The starting design is a 69-residue minibinder that lays two helices against an OmpA-like domain-containing protein from Pasteurellaceae. Its structures and binding outcomes, like those of every variant here, are computed and have not been measured.

Target sequence: MIKNLAKLTAVAATSMMLAGCFSAKSINLDAPAPAVAPAPAKPAKEYTLSGDFLFDFDKSNLSAQGKSTLNRIAQELKAAGSSKVVVTGYTDRLGSAAYNLKLSQERANTAKAYLQAQGVKAKISAVGRGKANQVKACNGVSGDALKACLKPNRRVHIKAN

Starting binder: SSDDEERIEELVELANRMRDEIPEEDSDAEDMFKEMMKEILRALGRGDVDEARRIYERYYRRFRRSQAQ

Folding the sequences together gives this model.
Amino acid sequence: MIKNLAKLTAVAATSMMLAGCFSAKSINLDAPAPAVAPAPAKPAKEYTLSGDFLFDFDKSNLSAQGKSTLNRIAQELKAAGSSKVVVTGYTDRLGSAAYNLKLSQERANTAKAYLQAQGVKAKISAVGRGKANQVKACNGVSGDALKACLKPNRRVHIKAN
Amino acid sequence: SSDDEERIEELVELANRMRDEIPEEDSDAEDMFKEMMKEILRALGRGDVDEARRIYERYYRRFRRSQAQ
Repeated sequence: MIKNLAKLTAVAATSMMLAGCFSAKSINLDAPAPAVAPAPAKPAKEYTLSGDFLFDFDKSNLSAQGKSTLNRIAQELKAAGSSKVVVTGYTDRLGSAAYNLKLSQERANTAKAYLQAQGVKAKISAVGRGKANQVKACNGVSGDALKACLKPNRRVHIKAN
Repeated sequence: SSDDEERIEELVELANRMRDEIPEEDSDAEDMFKEMMKEILRALGRGDVDEARRIYERYYRRFRRSQAQ
């Protein structure tokens, strides 16, 4: 932990992985320091996961990679002592609204059930939002290219305290 | 039909807005929303768009009442 700083002066560029970097960018940003009186809440954990990675195509059963990823997330949530988790499913805009609502809800439910099976004791809410909150519009794209372009919209979001 | 599809899209948007109105710490409202969505999805699975809308409106009135207190 000893910081002999002579070598850091001219080149904060290597602010590098070098201990105690002073570029500042990744540390803080413009976020105001929280006023900490009441007792601080635990930091939230957030994950955004590709639906195509987590689930088999157009299904709500977990793929092998999906299980592996949720195992790691479950361990992180348990280590953090999280008390509440919200799992939100989203789809792309293709297909009917009813189909997308159902698929997103089923996917959120499957992720919730798997986290519980891995020992997450938090209260987990599973919400399907269908094609709400599209992150990529893909205007002017059609056919198979459209399906590929819309991939970022097919996702599961997990937020925990 | 395309009229039904528009009505379902509106319903889903209303339900999503209701979810956004629920305070993070309000477990009772969160449980109410979950039950509403189960009922809505069952009605939509039967093709009963009118019932799905009535379910939303009933639960939304209860939600508003619970928040006004």

The binder's first helix runs from the target's Ser96 and Ala97, past Leu101, to a loop carrying Arg129 and Lys131. Its second helix brings acidic side chains to the target's Lys84 and Lys123, both on strands, and sets Met37 and Leu41 against the target helix around Leu101. Between the two helices, the binder's Glu24 pairs with the target's Lys159.

Each variant is compared with the parent sequence, meaning the best design so far. All mutations are in the binder.

Problem: What does p.Glu5Pro do, early in the first helix?

Solution: Predicted binding is much weaker. Glu5 rests against the target's Ser96 and hydrogen-bonds to the backbone of Ala97, where a target helix begins. With proline, the complex cannot be placed reliably. Proline has no side-chain group to make that bond, and it may also disturb the binder's own helix.

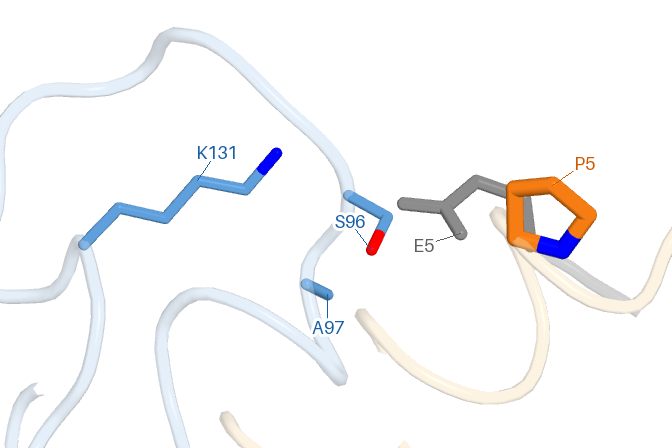
The p.Glu5Pro variant laid onto the earlier design's pose near target Ser96, Ala97 and Lys131, with the old side chain gray, the new one orange and the target's residues blue. These views use one predicted model apiece and draw its polar contacts as dashes; the discussion ignores those that don't recur across predictions.

Problem: How does a long, basic side chain fare at the same position, in p.Glu5Arg?

Solution: It comes out far behind in the prediction, with no dependable docking arrangement. The start of a helix exposes backbone NH groups that suit an acceptor such as glutamate. Arginine is a donor, so it probably cannot take over the bond to the target's Ala97.

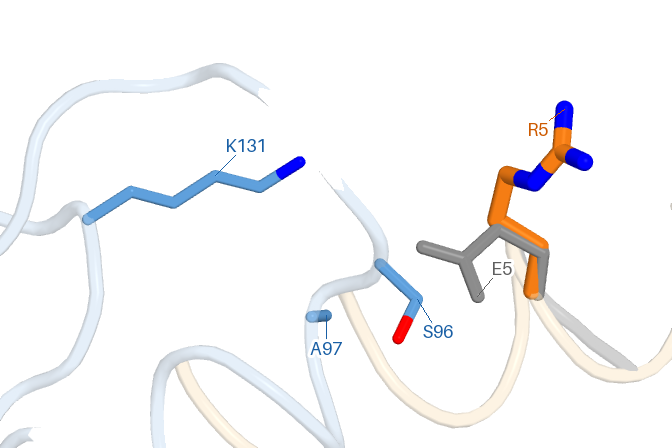
The p.Glu5Arg variant laid onto the earlier design's pose, with target Ser96, Ala97 and Lys131.

Problem: What follows from p.Ser27Asp, at the start of the second helix?

Solution: The variant is expected to be a stronger binder. Ser27 only grazes the target's Lys123, whereas Asp27 forms a salt bridge with Lys84. Elsewhere, the binder's Asn16 gains hydrogen bonds to the target's Arg129. A negative charge plausibly suits this lysine-rich edge better than a neutral hydroxyl. This variant becomes the parent sequence.

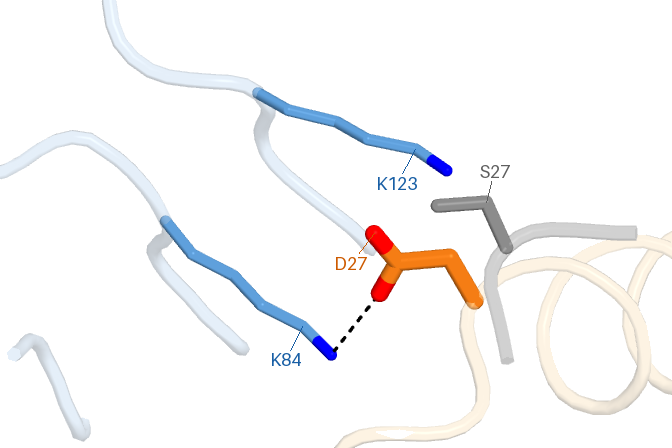
The p.Ser27Asp site beside target Lys84 and Lys123.

Problem: What happens when the first helix takes an imidazole ring, with p.Glu5His?

Solution: Predicted binding falls sharply. His5 still lies against the target's Ser96, but the hydrogen bond to the Ala97 backbone is gone. Further along, the binder's Glu9 loses its close packing with Lys131, and Val12 loses touch with Leu101. This suggests that glutamate helps seat this whole end of the helix.

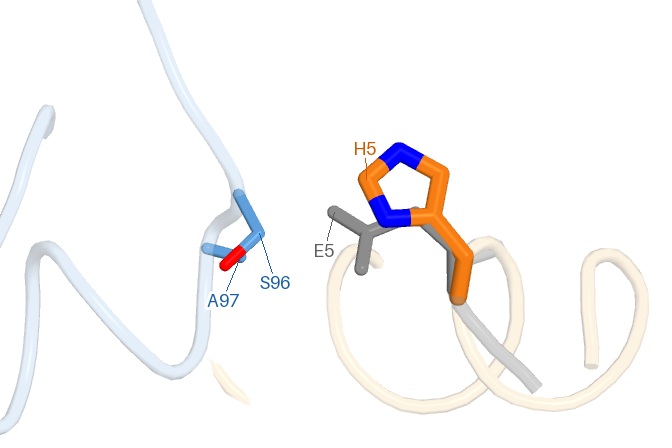
A close view of p.Glu5His with target Ser96 and Ala97.

Problem: How does p.Asp20Tyr play out, near the end of the first helix?

Solution: This is expected to be a far weaker binder. Asp20 makes a salt bridge with the target's Arg129, and the tyrosine variant finds no trustworthy pose. A large neutral ring likely makes a poor substitute for a short carboxylate beside that arginine.

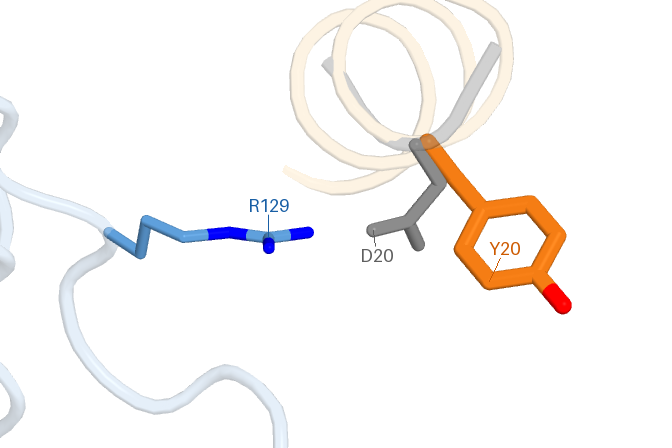
The p.Asp20Tyr variant laid onto the earlier design's pose, next to target Arg129.

Problem: What is the effect of a charge reversal in the first helix, p.Glu9Lys?

Solution: The prediction puts it well behind the parent sequence. Glu9 sits against the target's Ala97 and forms a salt bridge with Lys131. With lysine, the binder's placement becomes uncertain, plausibly because an attraction has turned into a repulsion.

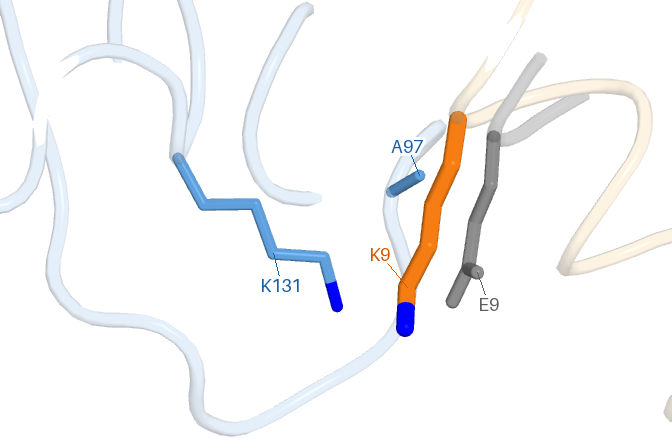
The p.Glu9Lys site with target Ala97 and Lys131.

Problem: What about p.Val12Arg, in the middle of the first helix?

Solution: Predicted binding is far weaker. Val12 makes a hydrophobic contact with the target's Leu101, and no reliable complex emerges with arginine. The likely trouble is a long, charged side chain in a spot suited to a compact, nonpolar one, with the target's basic loop close by.

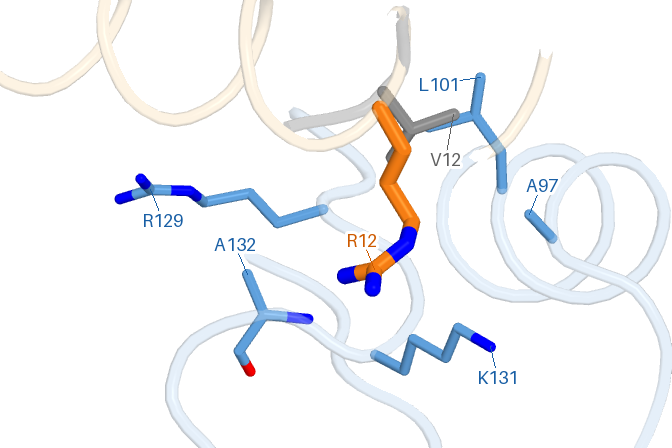
The p.Val12Arg variant laid onto the earlier design's pose, among target Ala97, Leu101, Arg129, Lys131 and Ala132.

Problem: How does the second helix respond to p.Glu30Tyr?

Solution: The variant comes out a long way behind in the prediction. In the parent sequence, Glu30 forms a salt bridge with the target's Lys84. The tyrosine version has no well-defined pose, so it is unclear whether the lost charge or the bulky ring matters more.

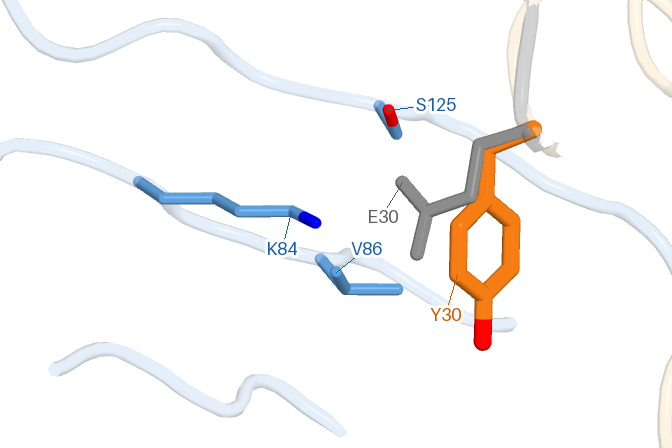
The p.Glu30Tyr variant laid onto the earlier design's pose, with target Lys84, Val86 and Ser125.

Problem: What does p.Glu5Arg do now that the parent sequence carries Asp27?

Solution: It is again expected to be a much weaker binder. Arg5 keeps no consistent contact with the target, giving up Ser96 and the Ala97 backbone. The binder's Ile8, Glu9 and Val12 lose their packing with Ala97, Lys131 and Leu101, respectively. New contacts, from Val12 to the target's Ala97 and from Phe33 to its Val127, apparently do not compensate.

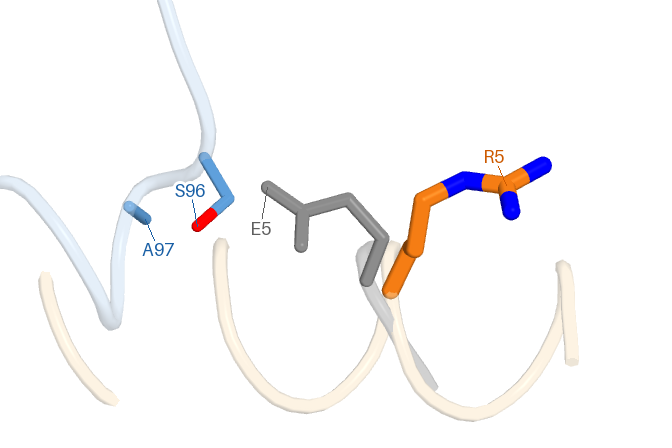
A close view of p.Glu5Arg with target Ser96 and Ala97.

Problem: Where does p.Glu9Arg leave the design?

Solution: It ends up far behind in the prediction, without a credible pose. Like lysine, arginine removes the acidic partner of the target's Lys131 and puts a positive charge in its place. Together, these variants suggest that the charge is the difficulty.

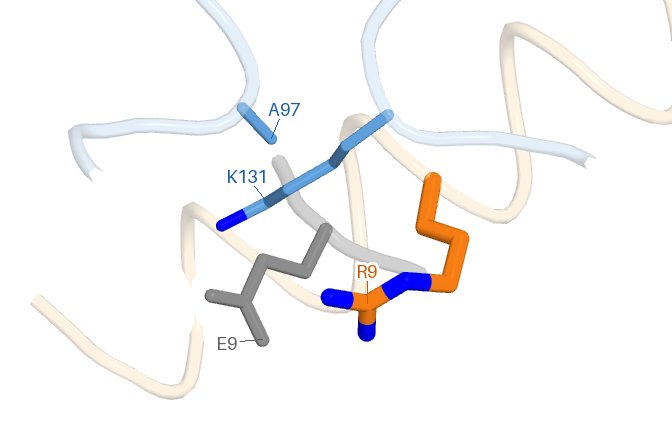
The p.Glu9Arg site with target Ala97 and Lys131.

Problem: What does a single extra methylene do, in p.Asp20Glu?

Solution: Predicted binding is much weaker. The charge is preserved, yet the arrangement in which Asp20 pairs with the target's Arg129 gives way to an uncertain one. The contacts cannot say why, though the salt bridge may depend on aspartate's shorter reach.

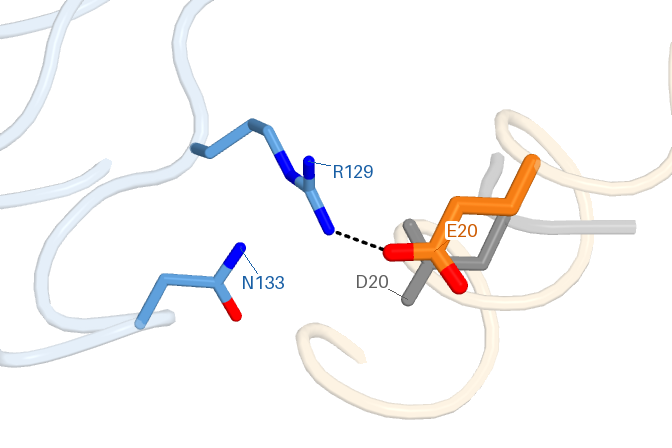
The p.Asp20Glu site beside target Arg129 and Asn133.

Problem: What comes of p.Arg19Tyr, late in the first helix?

Solution: It comes out ahead in the prediction. Arg19 only brushes the target's Val86, Val127 and Arg129, while Tyr19 settles against Val127 and Arg129. A flat ring can cover a valine and lie along an arginine, which probably explains the gain, and it also takes a positive charge away from a basic surface. Tyr19 joins Asp27 in the parent sequence.

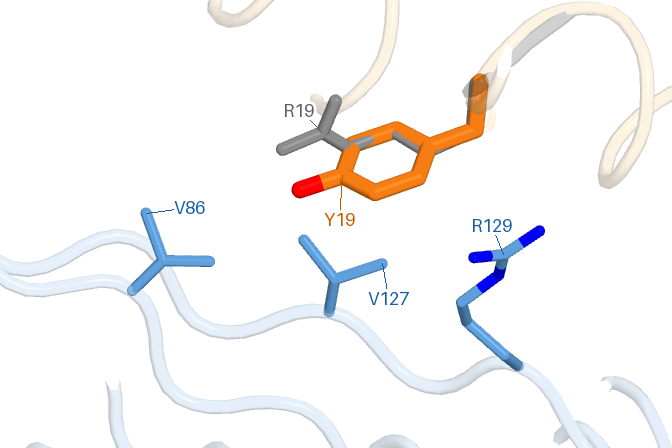
A close view of p.Arg19Tyr with target Val86, Val127 and Arg129.

Problem: What is the result of p.Lys34Gln, partway along the second helix?

Solution: Predicted binding is stronger. Lys34 hydrogen-bonds to the target's Ser125 but sits near the like charges of Lys112 and Lys123. Gln34 instead hydrogen-bonds to the backbone of Ala126. The binder's Asp27 now nestles against Lys123, and Glu30 rests on Ser125, giving up its hydrogen bond there and its salt bridge with Lys84. A neutral amide seems to relieve repulsion while satisfying the target's strand. Gln34 is carried forward.

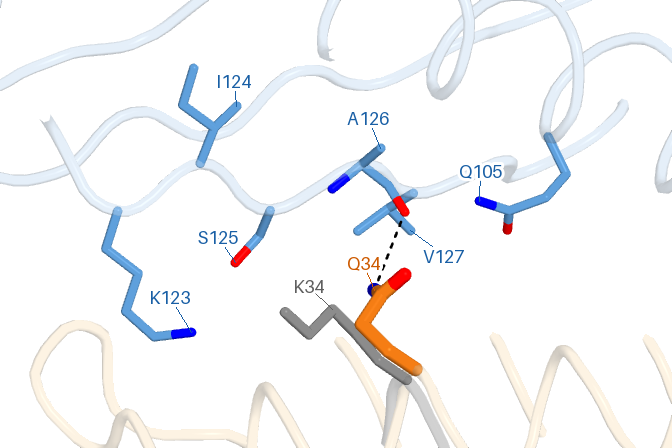
The p.Lys34Gln site with target Gln105 and the stretch from Lys123 to Val127.

Problem: How does an amide compare with an acid, in p.Asp20Gln?

Solution: The variant is expected to be a weaker binder. Gln20 makes only glancing contact with the target's Arg129, in place of the salt bridge. The binder's Asn16 loses backbone-mediated hydrogen bonds with that arginine, and Glu9 leaves Ala97, although Glu30 regains its bond to Ser125. Taken with tyrosine and glutamate, this suggests that position 20 needs both a short side chain and a negative charge.

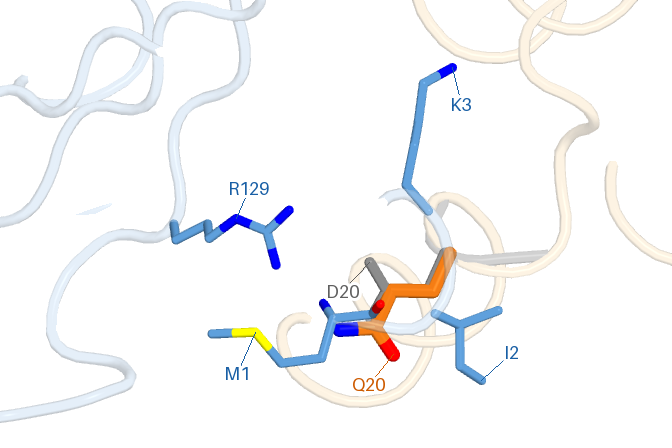
The p.Asp20Gln site, with the old binder laid onto the new pose and target Met1, Ile2, Lys3 and Arg129 drawn.

Problem: What happens on trimming the first helix with p.Ile8Val?

Solution: Predicted binding is essentially unchanged. Val8 lies against the target's Ala97 and Ala98 just as Ile8 does, so the extra carbon appears to add little on this small nonpolar patch. The parent sequence keeps Ile8.

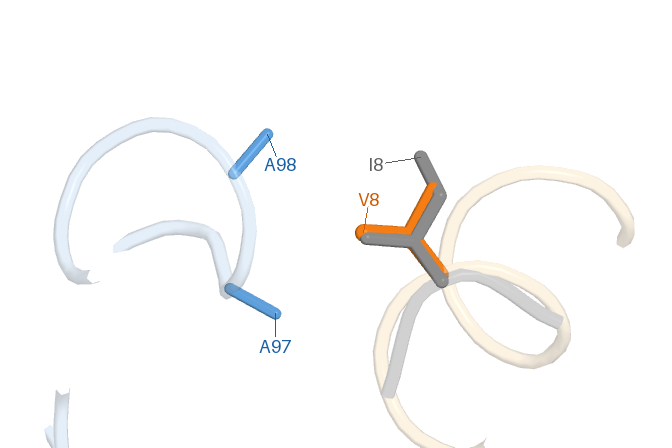
A close view of p.Ile8Val with target Ala97 and Ala98.

Problem: How does an aromatic ring fare in the second helix, with p.Gln34Phe?

Solution: It falls behind in the prediction. Phe34 leans on the target's Ser125 and Val127 but cannot make the hydrogen bond to the Ala126 backbone. The binder's Tyr19 loses Val127, Asp27 loses Lys123, and Glu24 loses its backbone hydrogen bond to Lys84, while Glu30 recovers its salt bridge with that lysine. Removing the original positive charge may be only part of glutamine's value, since the ring is also neutral but seems to displace useful contacts.

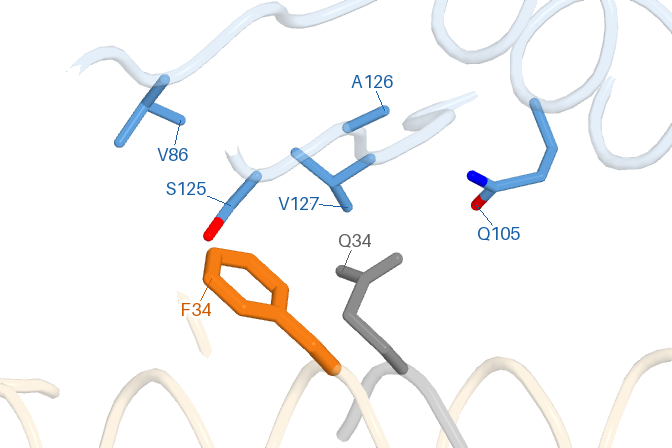
The p.Gln34Phe site among target Val86, Gln105, Ser125, Ala126 and Val127.

Problem: What does a longer acid do at the start of the second helix, in p.Asp27Glu?

Solution: The prediction has it roughly level with the parent sequence. Glu27 keeps the contact with the target's Lys123 but lacks the salt bridge to Lys84. A negative charge near these lysines may therefore matter more than one exact pairing. Asp27 stays.

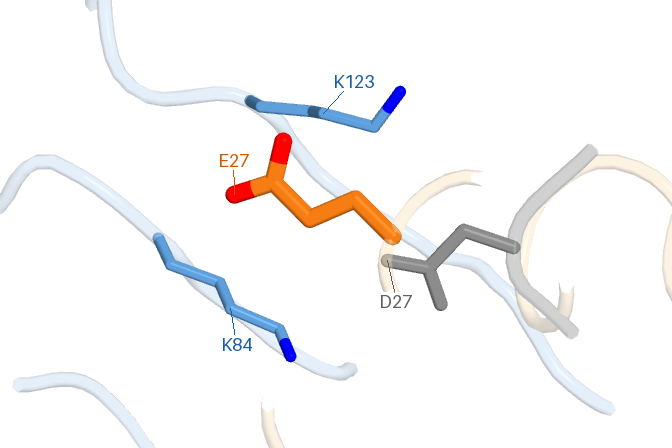
A close view of p.Asp27Glu with target Lys84 and Lys123.

Problem: What follows from p.Tyr19Gln, a ring exchanged for an amide in the first helix?

Solution: Predicted binding drops steeply. Gln19 still touches the target's Val127, but meets Arg129 with a hydrogen bond where the ring had lain against it. The binder's Asn16 loses its bond to the Arg129 backbone, Glu24 its salt bridge with Lys159, and Glu9 its contact with Ala97. In return, Glu5 gains contact with Ala97 and a salt bridge with Lys131, and Glu30 bonds to Ser125. With this much reshuffling the cause is uncertain, but the ring itself appears to count for more than neutrality alone.

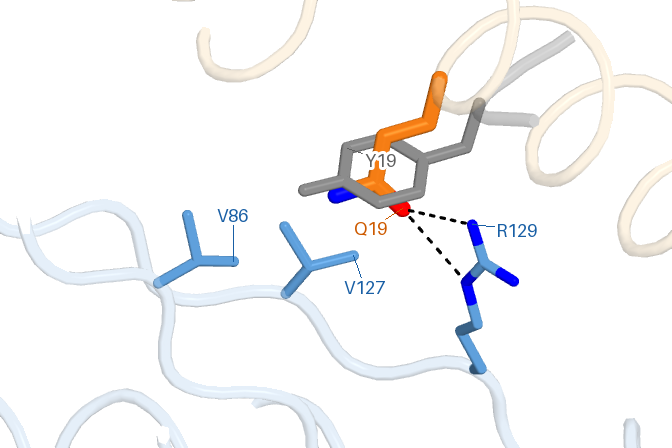
The p.Tyr19Gln site with target Val86, Val127 and Arg129.

Problem: What does p.Asn16Tyr do, about a turn earlier in the same helix?

Solution: The variant is expected to be a far weaker binder. Asn16 hydrogen-bonds to both the backbone and side chain of the target's Arg129, and fits against Ala132. Tyr16 bonds to the Gly128 backbone instead and lies against Gly128 and Arg129, and the pose shifts. The binder's Tyr19 loses Arg129, Glu24 loses Lys159 and Glu9 loses Ala97, though Glu30 gains a bond to Ser125. The ring is probably too large for a site that a small amide fits closely.

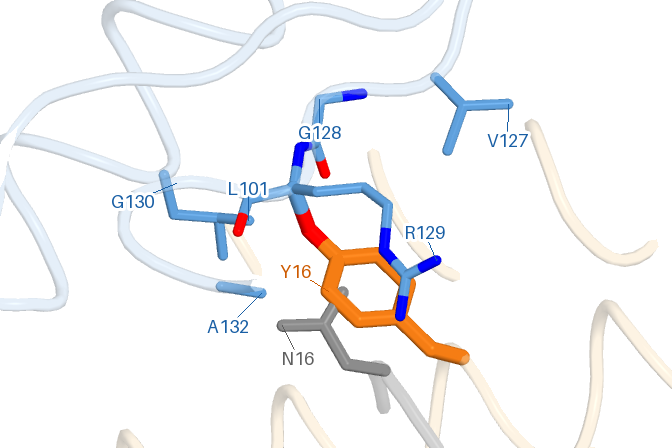
The p.Asn16Tyr site with target Leu101, Val127, Gly128, Arg129, Gly130 and Ala132.

The best design overall carries p.Arg19Tyr/p.Ser27Asp/p.Lys34Gln. It is expected to be a much stronger binder than the starting design, and its interface is modelled with confidence.

Final binder: SSDDEERIEELVELANRMYDEIPEEDDDAEDMFQEMMKEILRALGRGDVDEARRIYERYYRRFRRSQAQ

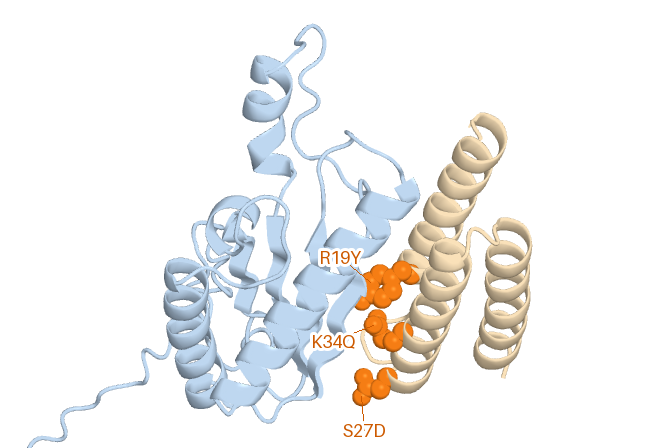
The whole final complex, with the target pale blue, the binder pale orange and the side chains that differ from the start as orange spheres.

For this target, the predictions favor acidic side chains facing its basic residues. On the binder's first helix, that means Glu5 at the target's Ala97 backbone, Glu9 at Lys131 and Asp20 at Arg129, where even glutamate fares badly. Asn16 supplies a small hydrogen-bonding group to the Arg129 loop, and Tyr19 lays a ring across Val127 and Arg129.

Along the target's strands, they favor either acid at binder position 27, glutamate over tyrosine at 30, and a neutral amide at 34 to reach the Ala126 backbone. Against the target helix, they favor nonpolar side chains: isoleucine or valine at 8, and valine at 12. The binder's Met37 and Leu41 also cover the target's Leu101, and Glu24 and Asp31 pair with Lys159 and Lys123, though these positions go untested.

The predictions argue against positive charge at binder positions 5, 9, 12, 19 and 34, against proline or histidine at 5, and against aromatic rings at 16, 20, 30 and 34. Of the positions tried, only 19 rewards a ring.